# A nanobody against an Actinomycetes phosphopantetheine-binding protein

Target, a phosphopantetheine-binding protein or domain from Actinomycetes: MTNTEAALTQAHTRVVGTLSEMIRRDVGALSADKRIVDDLGLDSTSILELLMKLEDEFGVEFDPDTFEPRHFETIGTLTEYVAGQAEEQD

Starting nanobody, numbered sequentially: EVQLVESGGGVVQPGGSLRLSCAASGFVFMLYDMYWYRQAAGIERELIASITIDGDAIYVDSVKGRFTISRDNSENTMYLQMNSLRAEDTGLYYCAKNKRPGGFDLRPPREDLYWGQGTLVTVSS

Co-folded model of the target and the binder:
Amino acid sequence: MTNTEAALTQAHTRVVGTLSEMIRRDVGALSADKRIVDDLGLDSTSILELLMKLEDEFGVEFDPDTFEPRHFETIGTLTEYVAGQAEEQD
Amino acid sequence: EVQLVESGGGVVQPGGSLRLSCAASGFVFMLYDMYWYRQAAGIERELIASITIDGDAIYVDSVKGRFTISRDNSENTMYLQMNSLRAEDTGLYYCAKNKRPGGFDLRPPREDLYWGQGTLVTVSS
């Protein structure tokens, strides 16, 4: 496993753990391909809450100017964004 | 890049209706409070309606009951339905976006906004 793969796997686990606690769903139902809005039913307020919780989990601050629509499509694309932000701010 | 493109303006008689659209791109639309402003000739832009990320809306008194602001997050579009139009509604109508996500900011300072280019509404007989 490469260092990048290990970092993404760790980020995925932490994102899913945070999301599982927030919306009370089993981590096994939170695969990377799940769509945040269409599959999980998160609204705008919940997504902002999730971002705040992820900031706390990863010890980072997200800059909204770096947000792109793709980052919020699936758990996987959100994980890629969060992992990239954690690496930049490490 | 943030882009806000207004459309739906035109010439209409008093008592008529128009529906304005604001097509948004370059940002995560659903996370931002949005606004309609208008500007009559020789006057500063004025806020006329606000809509939060949850779809809650407020209006200034002069349009309340006649205008309806709405948003469709799946289409990245905000709307303004304008009914019972009056001559004093004539002006340029601007879509505006809060620079910061969330906040439920119904009356933002102008420096906190990104602006569209405007669409002209003319109400005349």
């Amino acid at each position: 496993m490469t260092n990048t793969e290990a970092a993404l796997t760790q980020a995925h686990t932490r994102v899913v753990g945070t999301l599982s606690e927030m919306i009370r769903r089993d981590v096994g139902a939170l695969s990377a391909d799940k769509r945040i809005v269409d599959d999980l039913g998160l609204d705008s307020t919940s997504i902002l809450e999730l971002l705040m919780k992820l900031e706390d989990e990863f010890g980072v601050e997200f800059d909204p100017d770096t947000f792109e629509p793709r980052h919020f499509e699936t758990i996987g694309t959100l994980t890629e964004y969060v992992a990239g932000q954690a690496e930049e701010q490490d | 890049e943030v882009q806000l493109v207004e459309s739906g303006g035109g010439v209409v008689q008093p008592g008529g209706s128009l529906r304005l659209s604001c097509a948004a791109s370059g940002f995560v639309f659903m996370l931002y409070d949005m606004y309609w402003y208008r500007q009559a000739a020789g006057i500063e832009r004025e806020l006329i309606a606000s809509i939060t990320i949850d779809g809650d809306a407020i209006y200034v008194d002069s349009v309340k009951g006649r205008f309806t602001i709405s948003r469709d997050n799946s289409e990245n579009t905000m709307y303004l339905q304008m009914n019972s139009l009056r001559a004093e509604d004539t002006g340029l109508y601007y879509c505006a976006k809060n620079k910061r996500p969330g906040g439920f900011d119904l009356r933002p300072p102008r420096e906190d906004l990104y602006w569209g280019q405007g669409t002209l509404v003319t109400v005349s007989s």

Nothing was measured in a laboratory: all structures and effects on binding were computed predictions.

## CDR1 and the neighbouring loops

The first variant changed the binder's F to R at position 27, Y to A at position 32 and P to T at position 101. It was dropped, with far worse predicted binding. P101 had rested against target P64, while F27 had grazed target P69, and Y32 target P64 and F67. The variant could not be placed reliably, perhaps because the lost aromatic rings had supported CDR1.

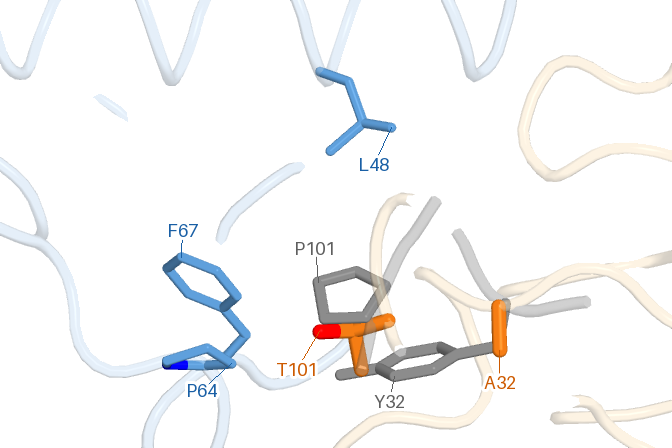
P to T at position 101 and Y to A at position 32 near target L48, P64 and F67, with old side chains gray, new ones orange and target residues blue. Dashes in these pictures mark polar contacts in a single prediction; the discussion ignores those that don't recur across predictions.

For M to V at position 30, N to G at position 98 and R to P at position 110, the predicted effect was strongly unfavorable. Only M30 had made steady contact, lying against target V37, S44 and I47 and hydrogen bonding to S44 through the backbone. The shorter valine may not have spanned this patch, but no dependable complex emerged to show it.

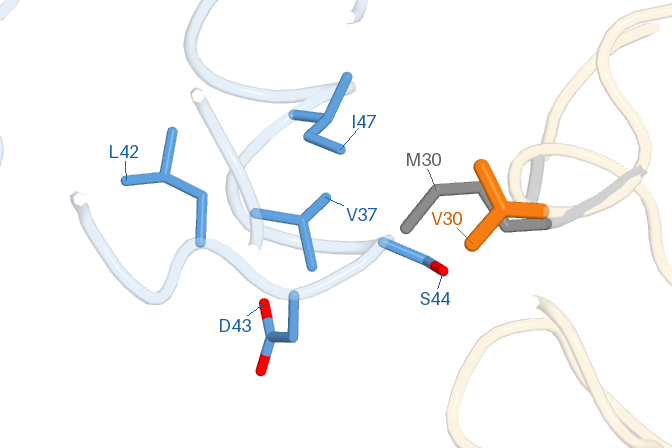
M to V at position 30, beside target V37, S44 and I47.

When introduced into the starting binder, F to Y at position 27, L to I at position 31 and G to R at position 102 impaired predicted binding. I31 kept leucine's contacts with target I47, L48 and F67 but lost S44 and F72, and binder V28 lost target E68 and P69. Positions 27 and 102 remained marginal contacts. Isoleucine branches closer to the backbone than leucine, which may have altered how CDR1 sat.

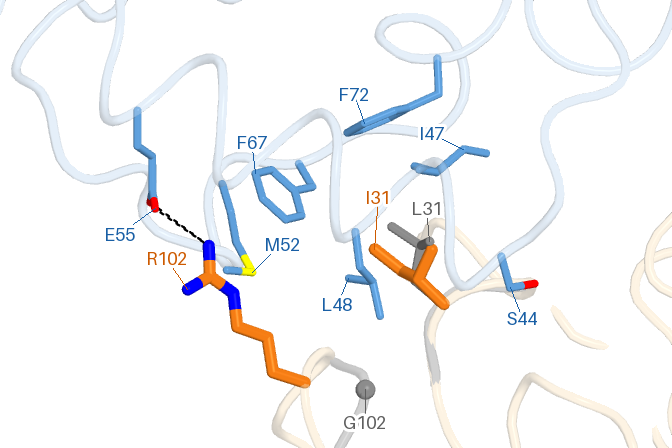
L to I at position 31 and G to R at position 102, with target residues including I47, L48, F67 and F72.

The variant with M to G at position 30, D to L at position 54 and K to P at position 99 was discarded, as it was expected to bind far worse. Its placement was uncertain. Glycine removed the side chain that had covered target V37 and I47, and leucine could not reproduce the hydrogen bond from D54 to target T45. K99 had made no steady contact, although proline could have reshaped CDR3.

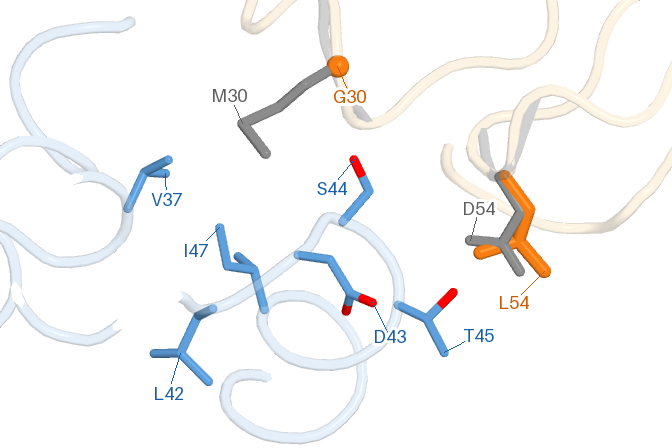
M to G at position 30 and D to L at position 54, overlaid on the earlier pose near target V37, T45 and I47.

## The loops around target L48 and P64

For P to L at position 101 alone, the computed effect on binding was favorable, and this became the best design so far. Proline had met only target P64, whereas leucine also reached L48 and F67. Its longer nonpolar side chain probably buried more of this hydrophobic surface.

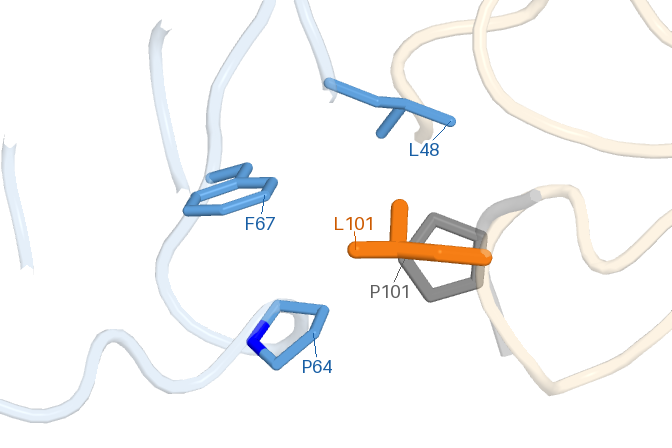
P to L at position 101, beside target L48, P64 and F67.

Added to the L101 design, F to M at position 27, I to N at position 53 and G to V at position 102 severely impaired modelled binding. I53 had lain against target S44 and L48, and polar asparagine was plausibly a poor partner for that leucine. Valine may also have restricted the backbone beside binder L101. Without a reliable structure, both explanations remained tentative.

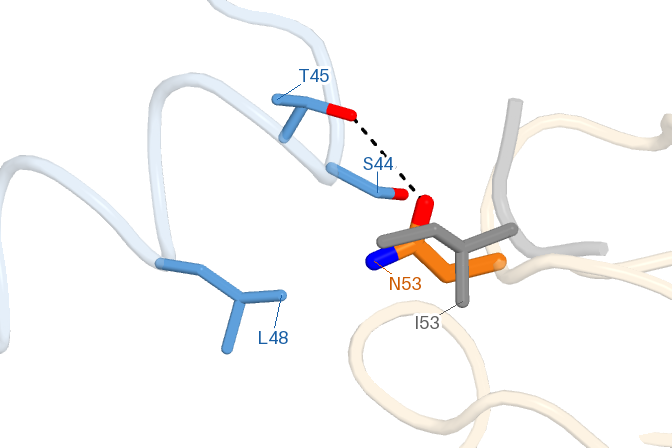
I to N at position 53, near target S44, T45 and L48.

The variant combining F to W at position 27, L to W at position 31 and I to L at position 53 was rejected for much poorer predicted binding. L31 had nestled among target S44, I47, L48 and F72, whereas the variant found no convincing position. All the replacements were hydrophobic, which suggested a problem of shape, such as a tryptophan too bulky for the leucine's site.

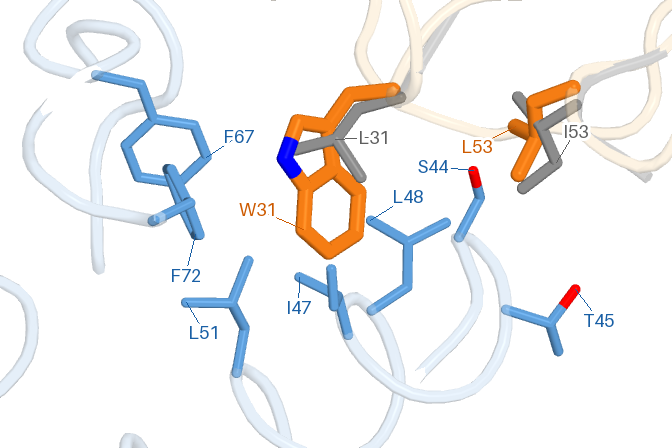
L to W at position 31 and I to L at position 53, overlaid on the earlier pose near target S44, I47, L48 and F72.

With L to I at position 101, G to F at position 102 and F to L at position 104, the expected effect was highly unfavorable. G102 and F104 had only brushed target L48 and T45, respectively, while L101 had engaged target L48, P64 and F67. The new contacts were uncertain, but altered branching at position 101 or a large ring next to it could have spoiled that fit.

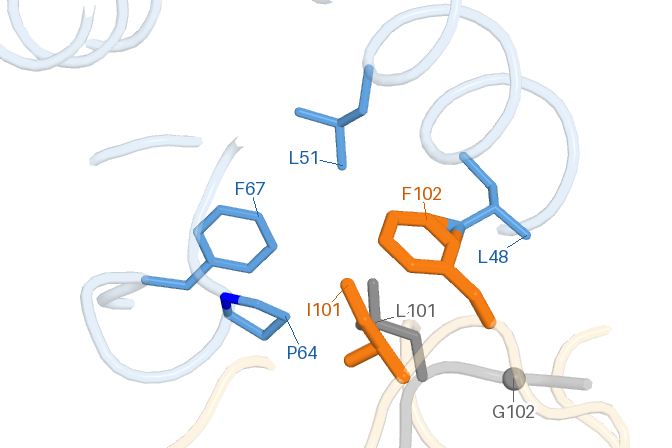
L to I at position 101 and G to F at position 102, near target L48, L51, P64 and F67.

## The base of CDR3 and the CDR1 face

Introduced alone, N to S at position 98 had essentially no effect on predicted binding and was not carried forward. Neither residue made steady contact with the target. Elsewhere, binder D54, by then only lightly touching target T45, regained its hydrogen bond without evident benefit.

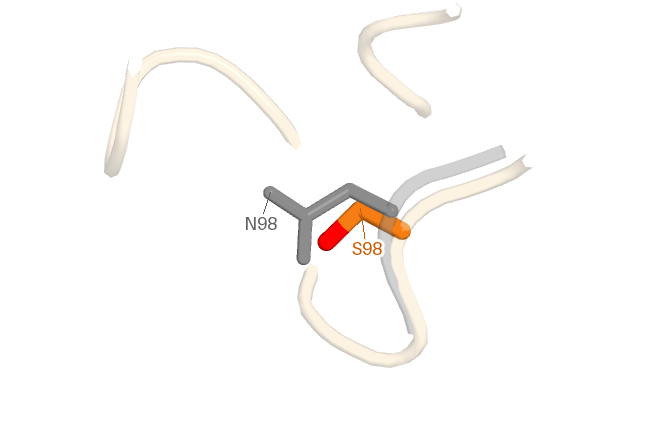
N to S at position 98, with no target residue close enough to draw.

The variant with V to T at position 28, L to D at position 31 and F to Y at position 104 was set aside, its computed binding far worse. V28 had contacted target F67, E68, P69 and F72, and L31 had occupied the adjoining, largely nonpolar site. No trustworthy complex resulted. Burying a carboxylate is costly, making D31 a plausible cause, although the other mutations also added polarity.

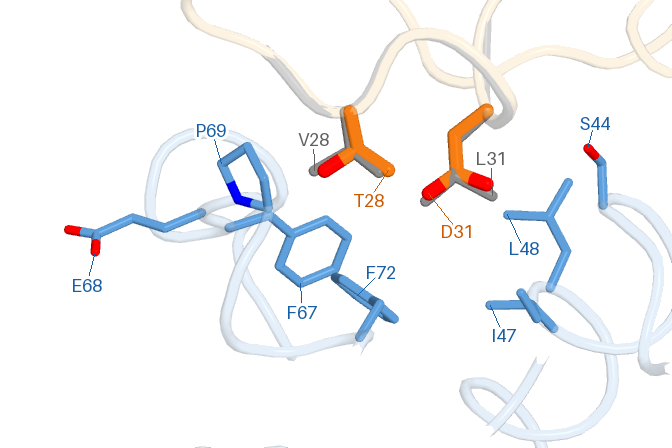
L to D at position 31 and V to T at position 28, overlaid on the earlier pose near target I47, L48, F67 and F72.

## CDR2, target T45 and the adjoining surface

For D to E at position 54, R to V at position 100 and P to S at position 109, the predicted effect was favorable, and all three joined L101 in the best design so far. Where aspartate had grazed target T45, the longer glutamate formed a hydrogen bond, despite approaching the like charge of target D43. Positions 100 and 109 made no steady contact before or after. Since a bond to T45 had brought no gain in the S98 variant, the contacts did not fully explain this result.

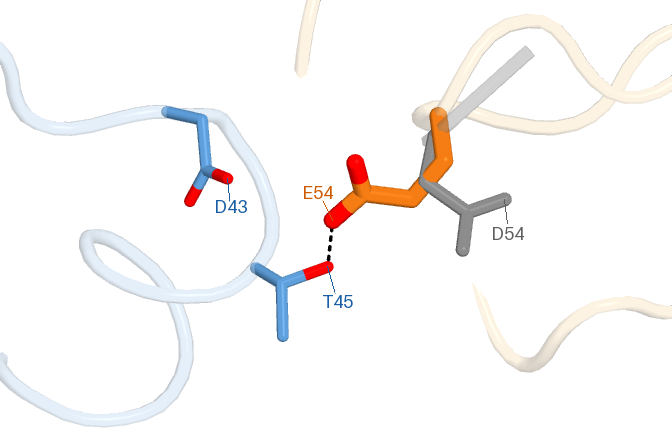
D to E at position 54, beside target D43 and T45.

When made in this new design, D to F at position 33, E to D at position 54 and L to P at position 101 greatly weakened predicted binding. The reversions shortened the side chains that had reached target T45, L48 and F67, while D33 had lacked any steady contact. The variant had no reliable placement, and the loss could not be assigned to one mutation.

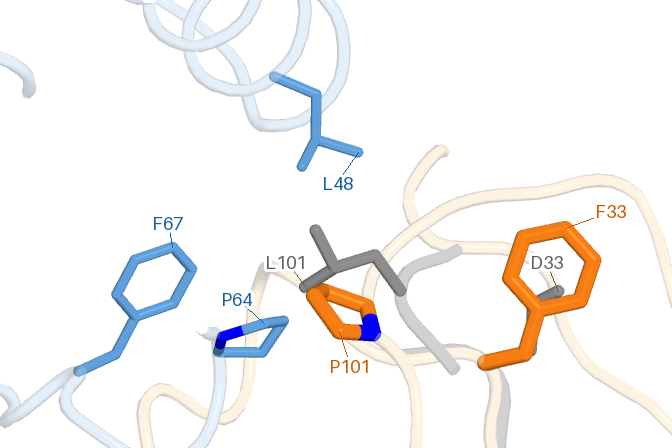
L to P at position 101 and D to F at position 33, with target L48, P64 and F67.

The variant carrying V to Y at position 28, M to H at position 30 and L to V at position 101 was dropped, with much worse modelled binding. Its binding mode was unresolved. The new rings may have crowded the surface from target V37 to F72, where aliphatic side chains had fitted, and valine may have fallen short of target L48 and F67.

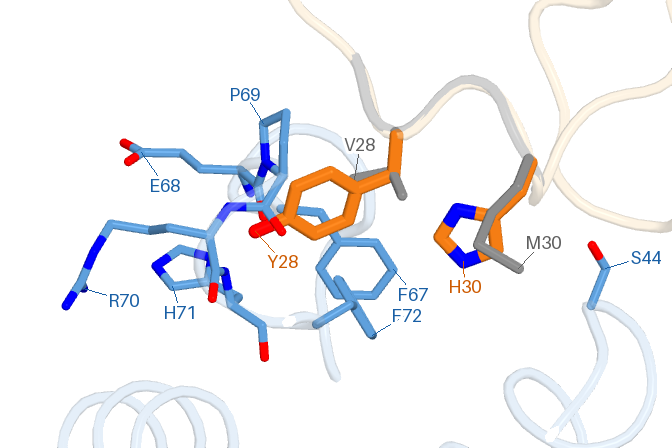
V to Y at position 28 and M to H at position 30, overlaid on the earlier pose near target S44, F67, P69 and F72.

## The rim and centre of the interface

For G to D at position 55, F to G at position 104 and R to Y at position 107, the effect on predicted binding was favorable, making this the best design so far. F104 had skimmed target T45, and none of the new residues made steady contact, so their contacts did not explain the gain. A change in loop conformation was one possibility.

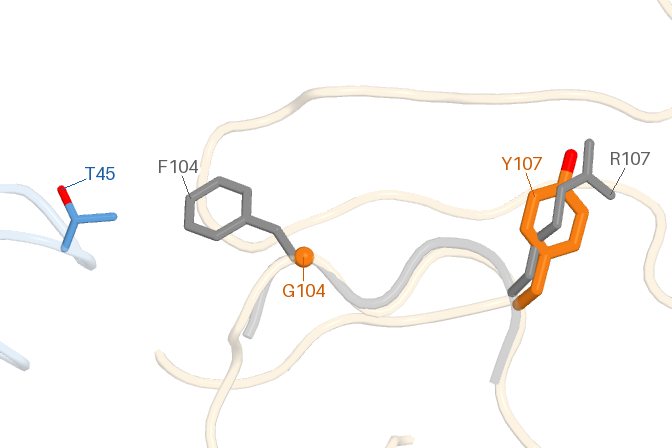
F to G at position 104 and R to Y at position 107, with target T45.

Introduced by itself into that binder, L to P at position 101 sharply impaired predicted binding. Proline retained target P64 but lost L48 and F67. This mirrored the earlier single mutation in a different background and supported the inference that leucine's reach mattered.

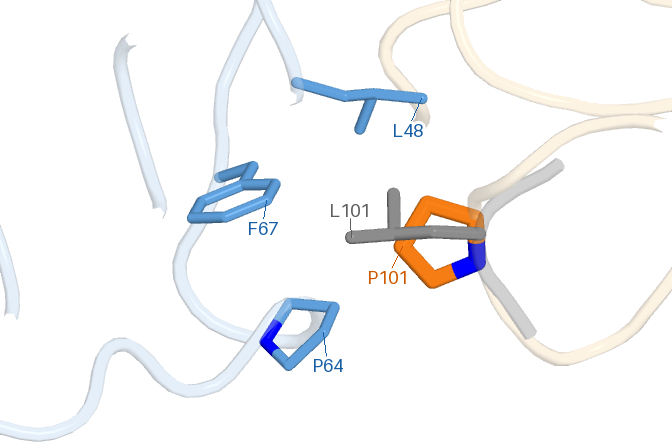
L to P at position 101, beside target L48, P64 and F67.

The variant with M to Y at position 30, E to Y at position 54 and L to V at position 101 was discarded, being predicted to bind far worse. M30 had lain along target V37, D43, S44 and I47, and E54 against target T45. No credible arrangement was found. The rigid tyrosines may have fitted poorly, and valine again shortened the side chain at position 101.

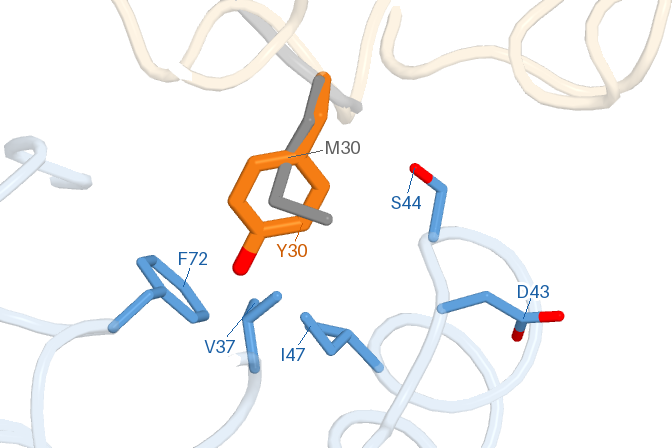
M to Y at position 30, overlaid on the earlier pose near target V37, D43, S44 and I47.

## The interface as a whole

The best design overall carried E54, D55, V100, L101, G104, Y107 and S109. It was predicted to bind far better than the start, with moderate confidence in the modelled interface.

Final sequence: EVQLVESGGGVVQPGGSLRLSCAASGFVFMLYDMYWYRQAAGIERELIASITIEDDAIYVDSVKGRFTISRDNSENTMYLQMNSLRAEDTGLYYCAKNKVLGGGDLYPSREDLYWGQGTLVTVSS

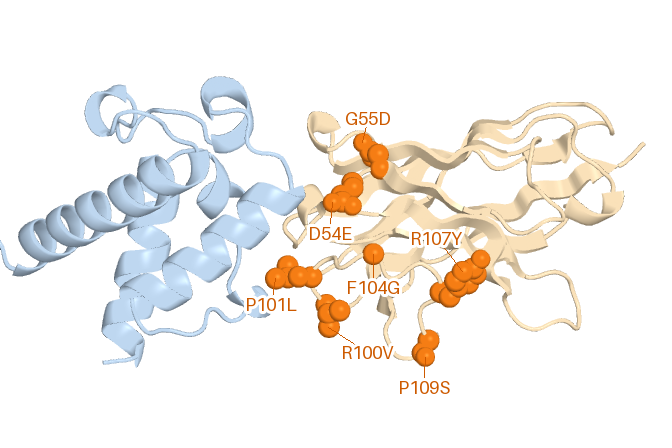
The final complex, with the target pale blue, the binder pale orange and side chains that differ from the start as orange spheres.

The predictions favored a core of aliphatic binder side chains: V28 against target F67, E68 and F72; M30 along target V37, D43, S44 and I47, with a backbone hydrogen bond to S44; and L31 among target S44, I47, L48 and F72. L101 spanned target L48, P64 and F67, and was the only gain isolated by single mutations. Alongside this core, binder I53 met target S44, and the long, polar E54 met target T45.

The predictions clearly disfavored proline at position 101. They also went against variants with bulky rings or polar groups at positions 28, 30 and 31, or with shorter or differently branched side chains at positions 30, 31 and 101, although those mutations always came with others. Overall, they favored preserving CDR1, placing leucine at position 101 and seeking further gains around the rim.